Target, a secreted protein from Paracoccaceae: MWKAPIAAALAALLFSPAHAADWISEDGFVVHQTGPASFEVPWRGRSAVRDFWCAAGSYVRYELNLPGTTRVYRTSAVPRRSGQAMRFSLSPANAQPTGLAVIGSPKGLRAAHAVTFCDR

Starting minibinder: MSDADLYALFLGYKEDRLEILASSSSSSSSSSELDALEREYIEAARRAAKTPRGRRIVERYIREYRRLRARALASQ

Predicted structure:
Amino acid sequence: MWKAPIAAALAALLFSPAHAADWISEDGFVVHQTGPASFEVPWRGRSAVRDFWCAAGSYVRYELNLPGTTRVYRTSAVPRRSGQAMRFSLSPANAQPTGLAVIGSPKGLRAAHAVTFCDR
Amino acid sequence: MSDADLYALFLGYKEDRLEILASSSSSSSSSSELDALEREYIEAARRAAKTPRGRRIVERYIREYRRLRARALASQ
């Protein structure tokens, strides 16, 4: 019985498909995975920095299912030019300032904190 | 927001506070940063508290963090 090739093919399929799908939050933000620990939030006529952080935090908490204590780092430069996406990573490498006036240091935000920007 | 997420928010405040205290070179510089951090986290917690239970949890934690800050300033 030739069982091993079938199991290997199924395992390969489990690792392949996630890279193509965009995630769409309940608020209509699109999040595009750009690597194993990186993603971006395209500009969609929303210019406020807090809206990008809302999307990033929501993605990390609700799509990736990571704990709310997970740090999320901005990796795209401040300031964001009109039309540009904001980029993020779970790694502190290449961390940029958050773009938020009060908590602007390049230490990122924890996902639970970022999600609070989805509420007024 | 779940109780676990509210806890994660307040854990984040405590850790960020310790980082400020560890990296600050003067007490007046750290006092300004601590005030801003506390203000931001209180605002975030209040945005996140959607239920009467959540609001009670948030107000208890806010009192605790204000008490910890007051104790730290008194020890200077």

All structures here are computed, and the effect of each change is inferred from the modelled interface rather than measured.

## Variant 1

Problem: In the starting binder, our first parent sequence, Asp16 (helix 1) forms a salt bridge with target Arg71, Leu37 (helix 2) grazes target Ile103, and loop residue Lys50 pairs with target Asp119. Estimate whether p.Asp16Tyr + p.Leu37Phe + p.Lys50Tyr improves, impairs or maintains binding.

Solution: It likely impairs binding severely, and no reliable complex emerges. Trading two salt bridges for aromatic bulk may be responsible.

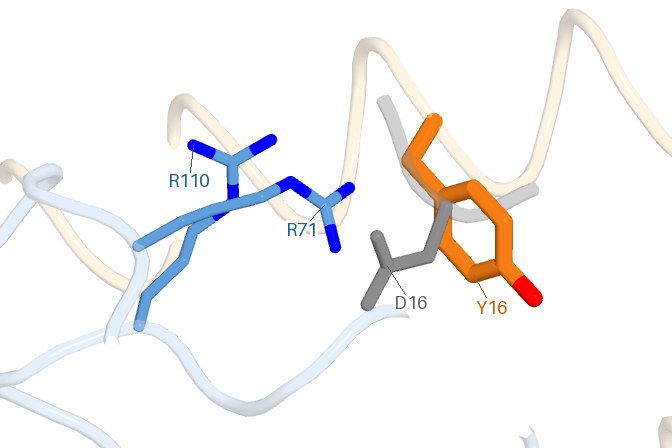
Binder p.Asp16Tyr overlaid on the parent's pose near target Arg71 and Arg110, with the old side chain gray, the new orange and target residues blue. Throughout, dashed lines are the polar contacts of just the one model drawn; the text counts only contacts that most of the models share.

## Variant 2

Problem: Binder Leu9 rests on target His113 and Thr116, Glu15 pairs with target Arg110, and Ala48 brushes Thr116. Is binding enhanced by p.Leu9Phe + p.Glu15Asp + p.Ala48Ser?

Solution: No, predicted binding is greatly diminished. Phe9 keeps leucine's partners, Asp15 adds target Arg71 and Lys107, and Ser48 hydrogen-bonds to target Asp119. However, binder Met1 loses its packing and Glu40 its hydrogen bond to His113, which may outweigh those gains.

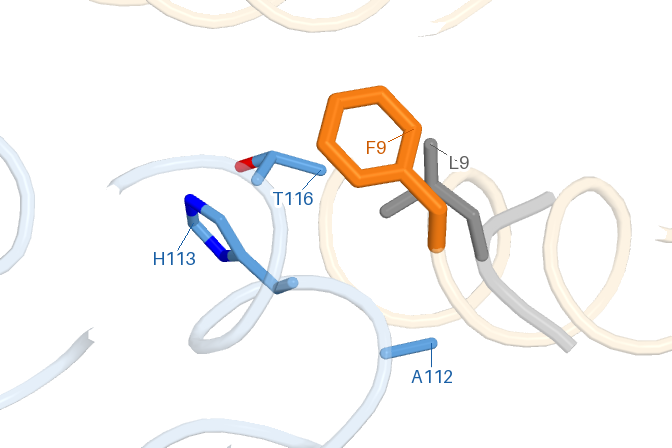
Binder p.Leu9Phe beside target Ala112, His113 and Thr116.

## Variant 3

Problem: Binder Glu15 pairs with target Arg110, and Tyr41 lies against target His113. Binder Arg47 hydrogen-bonds to target Thr116 and packs along Phe117, Asp119 and Arg120. Is binding lost with p.Glu15Val + p.Tyr41Phe + p.Arg47Gln?

Solution: Yes, predicted binding declines steeply, leaving no dependable pose. Valine cannot form the salt bridge, but no change can be blamed individually.

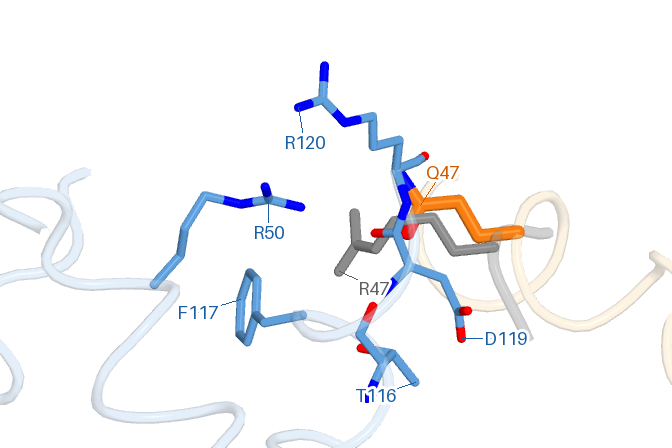
Binder p.Arg47Gln overlaid on the parent's pose near target Thr116, Phe117 and Asp119.

## Variant 4

Problem: Binder Glu19, on helix 1, forms a salt bridge with target Arg71. Does p.Glu19Lys hurt binding?

Solution: No, predicted binding is essentially unchanged, and the parent sequence stays. Lys19 puts a like charge near Arg71, so the original pairing seems dispensable.

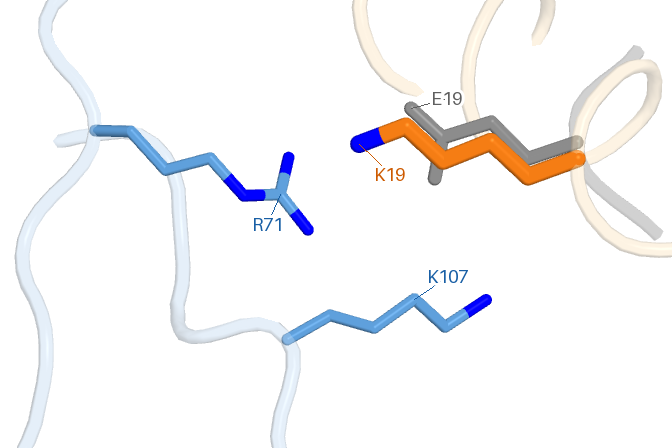
Binder p.Glu19Lys near target Arg71 and Lys107.

## Variant 5

Problem: Binder Ala44, on helix 2, sits against target Thr116. Predict the outcome of p.Ala44Tyr on complex formation.

Solution: Complex formation is predicted to be strongly disfavoured, with no convincing pose. There is probably too little room for a ring against the target's helix.

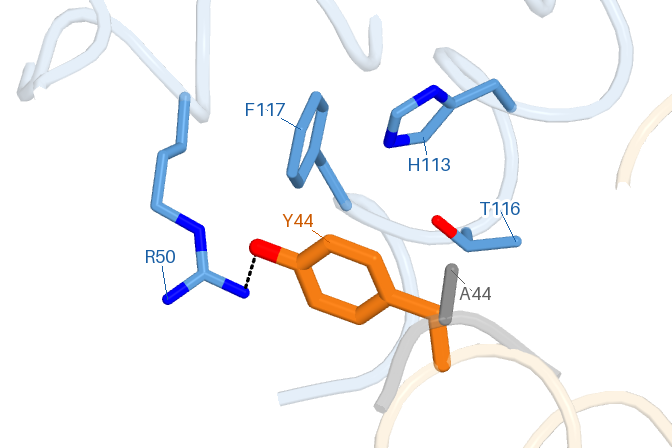
Binder p.Ala44Tyr beside target His113, Thr116 and Phe117.

## Variant 6

Problem: Binder Ala45, also on helix 2, makes no lasting contact with the target. Estimate whether p.Ala45Gly improves, impairs or maintains binding.

Solution: It likely improves binding, and this variant becomes the parent sequence. Gly45 makes no lasting contact either, so the contacts do not explain the gain.

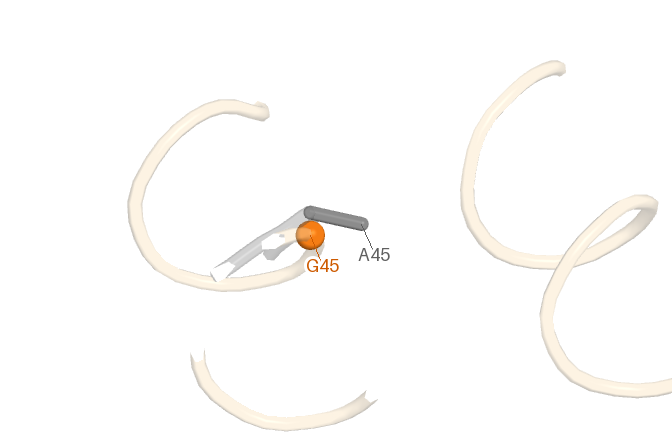
Binder p.Ala45Gly, with no target residue near enough to draw.

## Variant 7

Problem: Binder Leu9, on helix 1, packs against target His113 and Thr116. Is binding enhanced by p.Leu9Ser?

Solution: No, predicted binding is sharply diminished, and the model finds no trustworthy pose. Small, polar serine probably cannot replace leucine's close hydrophobic fit.

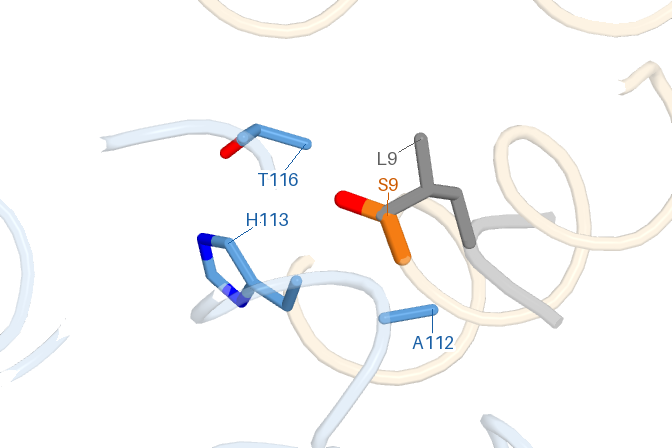
Binder p.Leu9Ser beside target Ala112, His113 and Thr116.

## Variant 8

Problem: Binder Glu40, on helix 2, touches target Val102 and hydrogen-bonds to target His113. Is binding lost with p.Glu40Gln?

Solution: Yes, predicted binding declines. Gln40 keeps the packing but hydrogen-bonds to the backbone of target Ile103 instead. With the side chain's size nearly unchanged, the carboxylate and its bond to His113 appear to matter.

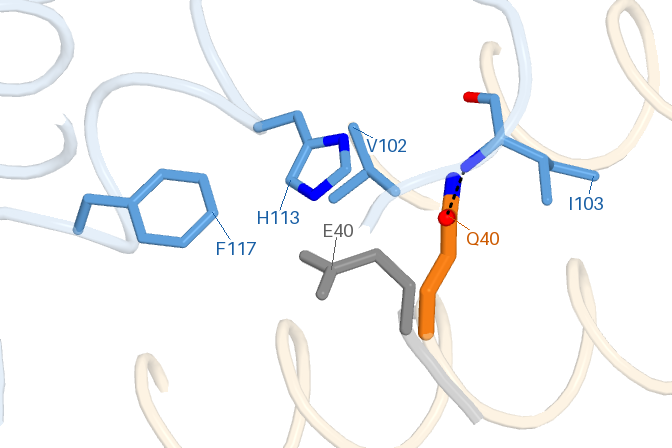
Binder p.Glu40Gln among target Val102, Ile103, His113 and Phe117.

## Variant 9

Problem: On binder helix 1, Asp5 pairs with target Arg61, Ala8 meets target Gly68 and Thr69, and Leu9 covers target His113 and Thr116. Does p.Asp5Gly + p.Ala8Arg + p.Leu9Phe hurt binding?

Solution: Yes, it is predicted to hurt badly, and no credible complex forms. A lost salt bridge and crowding against the target's loop could both contribute.

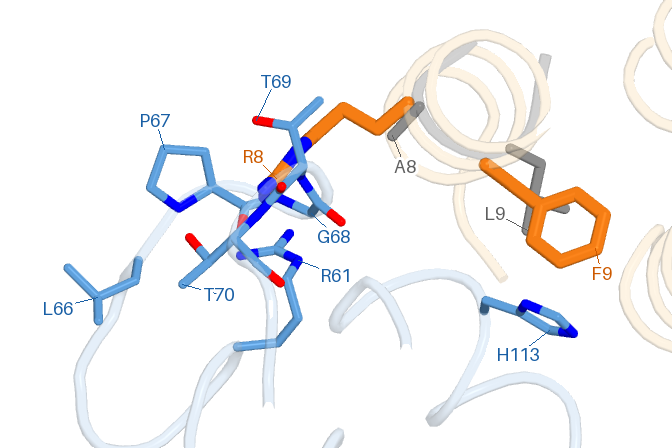
Binder p.Ala8Arg + p.Leu9Phe overlaid on the parent's pose near target Gly68, Thr69 and His113.

## Variant 10

Problem: Binder Leu9 and Glu40 both contact target His113, while Lys50 packs and pairs with target Asp119. Predict the outcome of p.Leu9Ile + p.Glu40Asn + p.Lys50Arg on complex formation.

Solution: Complex formation is predicted to be heavily disfavoured. Arg50 of the binder keeps the salt bridge, Ile9 exchanges target Thr116 for Ala112, and Asn40 loses His113. Asparagine's shorter reach may be part of the cost.

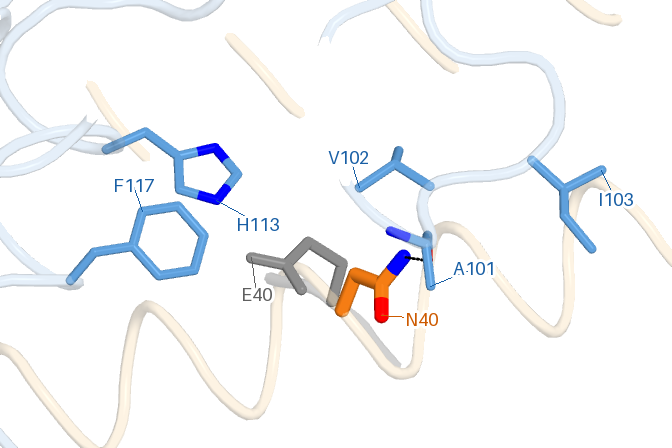
Binder p.Glu40Asn near target Val102, Ile103 and His113.

## Variant 11

Problem: Met1, at the binder's tip, lies across target Ala112, Val115 and Thr116. Estimate whether p.Met1Leu improves, impairs or maintains binding.

Solution: It likely impairs binding. Leu1 retains only Val115, suggesting that flexible, unbranched methionine covers this patch better.

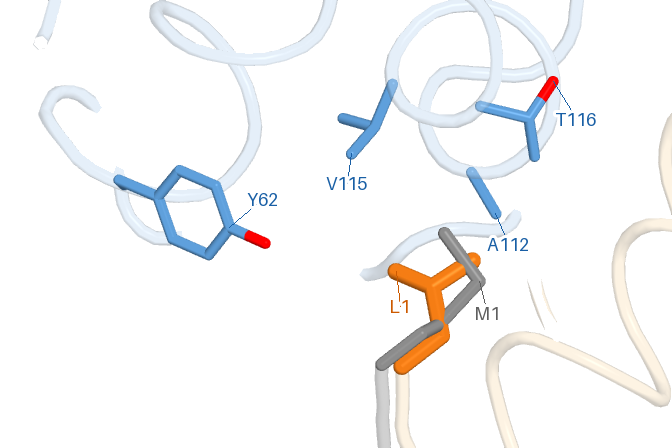
Binder p.Met1Leu near target Ala112, Val115 and Thr116.

## Variant 12

Problem: On binder helix 2, Glu33 has no steady partner, and Ala48 skims target Thr116 and Asp119. Binder Arg47 hydrogen-bonds to Thr116 and touches Phe117, close to the target's like-charged Arg50. Is binding enhanced by p.Glu33Gln + p.Arg47Gln + p.Ala48Tyr?

Solution: Yes, predicted binding is enhanced, and all three changes enter the parent sequence. Gln33 remains unengaged, Gln47 rests on Thr116, and Tyr48 covers target Ala112 and Thr116, hydrogen-bonding to the Ala112 backbone.

The pose shifts: binder Glu40 gains a salt bridge to target Arg120 and Tyr41 a hydrogen bond to target His113, while Asp16 releases target Arg71. Added packing and reduced repulsion may both help, though neither is isolated.

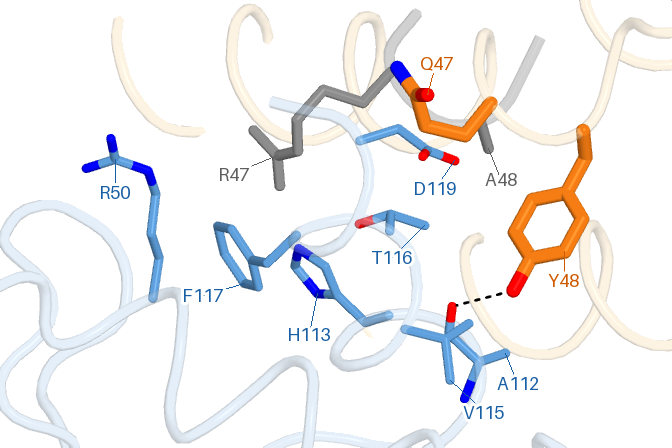
Binder p.Arg47Gln + p.Ala48Tyr near target Arg50, Ala112 and Thr116.

## Variant 13

Problem: Binder Glu40 now hydrogen-bonds to target His113, touches Phe117 and pairs with Arg120. Is binding lost with p.Glu40Leu?

Solution: Yes, predicted binding falls steeply. Leu40 contacts only target Ile103, and hydrophobic packing apparently cannot replace the acid's polar bonds.

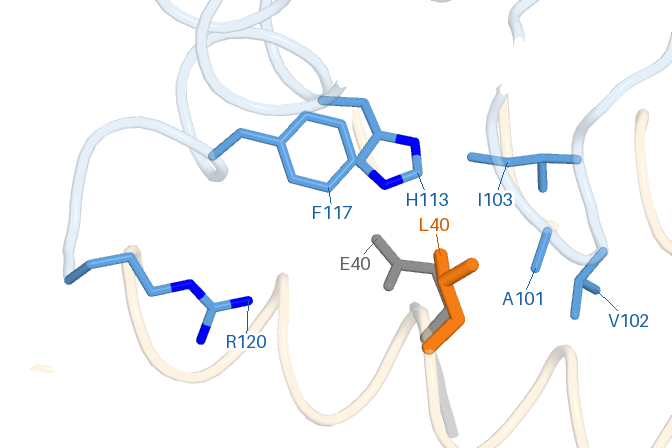
Binder p.Glu40Leu near target Ile103, His113 and Arg120.

## Variant 14

Problem: Binder Glu15 engages target Arg71, Arg110 and the Lys107 backbone. Binder Glu40 holds target His113 and Arg120, and Tyr48 covers target Ala112 and Thr116. Does p.Glu15Lys + p.Glu40Thr + p.Tyr48Ala hurt binding?

Solution: Yes, the predicted damage is large, with no reliable pose. Three likely anchors go at once, and Lys15 would face positive charges.

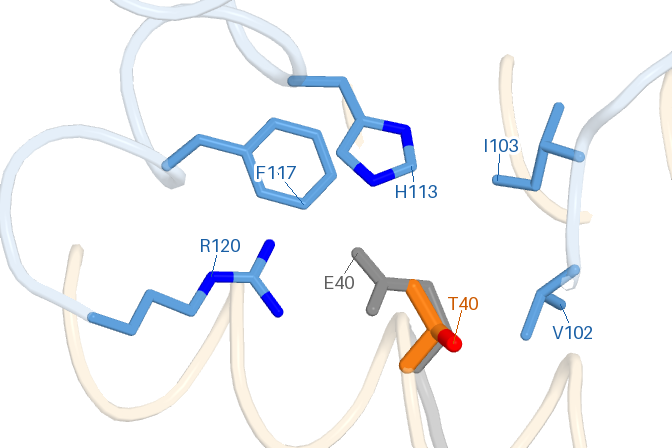
Binder p.Glu40Thr overlaid on the parent's pose near target His113, Phe117 and Arg120.

## Variant 15

Problem: Binder Leu9 rests on target His113, Asp16 grazes target Ile103 and Lys107, and Tyr48 bonds to the target's Ala112 backbone. Predict the outcome of p.Leu9Gln + p.Asp16Asn + p.Tyr48Ile on complex formation.

Solution: Complex formation is predicted to be strongly disfavoured, and placement becomes uncertain. Glutamine makes a hydrophobic contact polar and isoleucine lacks tyrosine's hydroxyl; either could contribute.

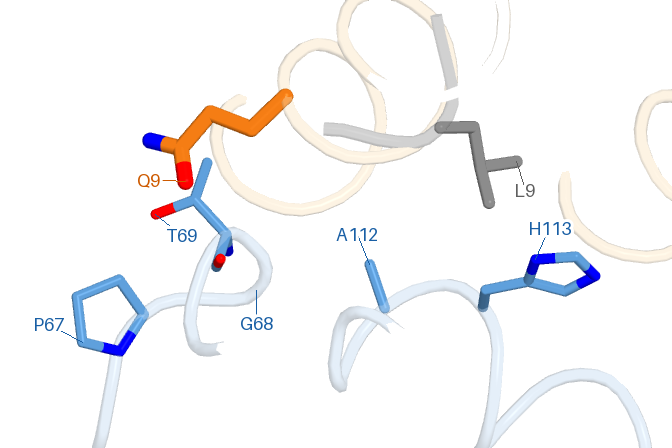
Binder p.Leu9Gln overlaid on the parent's pose near target Thr69, Ala112 and His113.

## Variant 16

Problem: Binder Leu11 leans on target Arg110, Gln33 has no steady partner, and Gln47 touches target Thr116. Estimate whether p.Leu11Glu + p.Gln33Glu + p.Gln47Arg improves, impairs or maintains binding.

Solution: It likely impairs binding greatly. Neither new glutamate engages the target. Binder Arg47 regains its hydrogen bonds to Thr116 but again approaches target Arg50. That repulsion and the lost leucine packing are plausible causes.

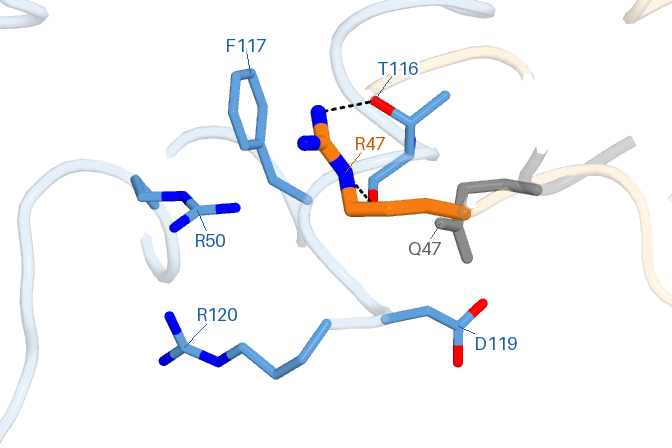
Binder p.Gln47Arg near target Arg50, Thr116 and Asp119.

## Variant 17

Problem: Binder Asp16 grazes target Ile103, Leu37 packs against it, and Glu40 spans target His113 and Arg120. Is binding enhanced by p.Asp16Ser + p.Leu37Glu + p.Glu40Asp?

Solution: No, predicted binding is greatly diminished, without a dependable pose. Glu37 would put charge against a hydrophobic loop, and Asp40 may be too short for glutamate's partners.

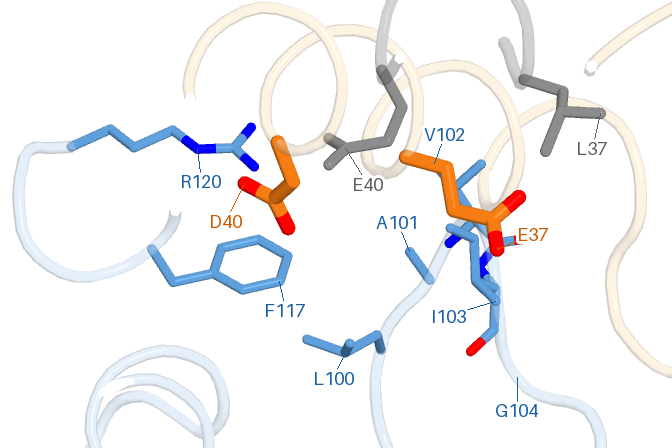
Binder p.Leu37Glu + p.Glu40Asp overlaid on the parent's pose near target Val102, Ile103 and Arg120.

## What the predictions favour

The best design is variant 12, carrying p.Glu33Gln + p.Ala45Gly + p.Arg47Gln + p.Ala48Tyr: MSDADLYALFLGYKEDRLEILASSSSSSSSSSQLDALEREYIEAGRQYAKTPRGRRIVERYIREYRRLRARALASQ

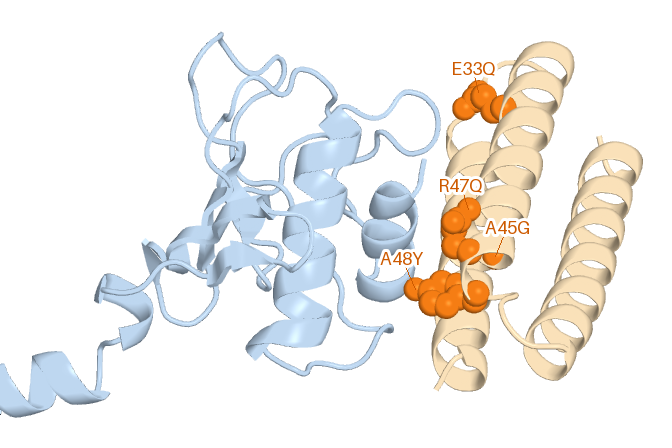
The final complex, with the target pale blue, the binder pale orange and the changed side chains as orange spheres.

This design is confidently modelled and predicted to bind far better than the start. Its interface centres on the target helix bearing Ala112, His113 and Thr116. There, single changes support leucine at binder position 9, glutamate at 40, a small residue at 44 and, in the earlier pose, methionine at 1. Binder Tyr41, Gln47 and Tyr48 also fit this surface, though none was tested alone. Binder Gly45 is favoured for reasons the contacts do not reveal.

Around this centre, the models pair acids with target arginines: binder Asp5 with Arg61, Glu15 with Arg71 and Arg110, and Glu40 and Glu43 with Arg120. Small or hydrophobic binder residues meet the target's loops, with Ala8 on Thr69, Leu11 on Arg110, Ala36 on Val102 and Leu37 on Ile103.

The predictions argue against bulk at binder position 44, a polar residue at 9, and losing the charge at 40. More tentatively, they discourage shortening Glu40, removing the acid at 15, or placing arginine at 47 beside the target's Arg50.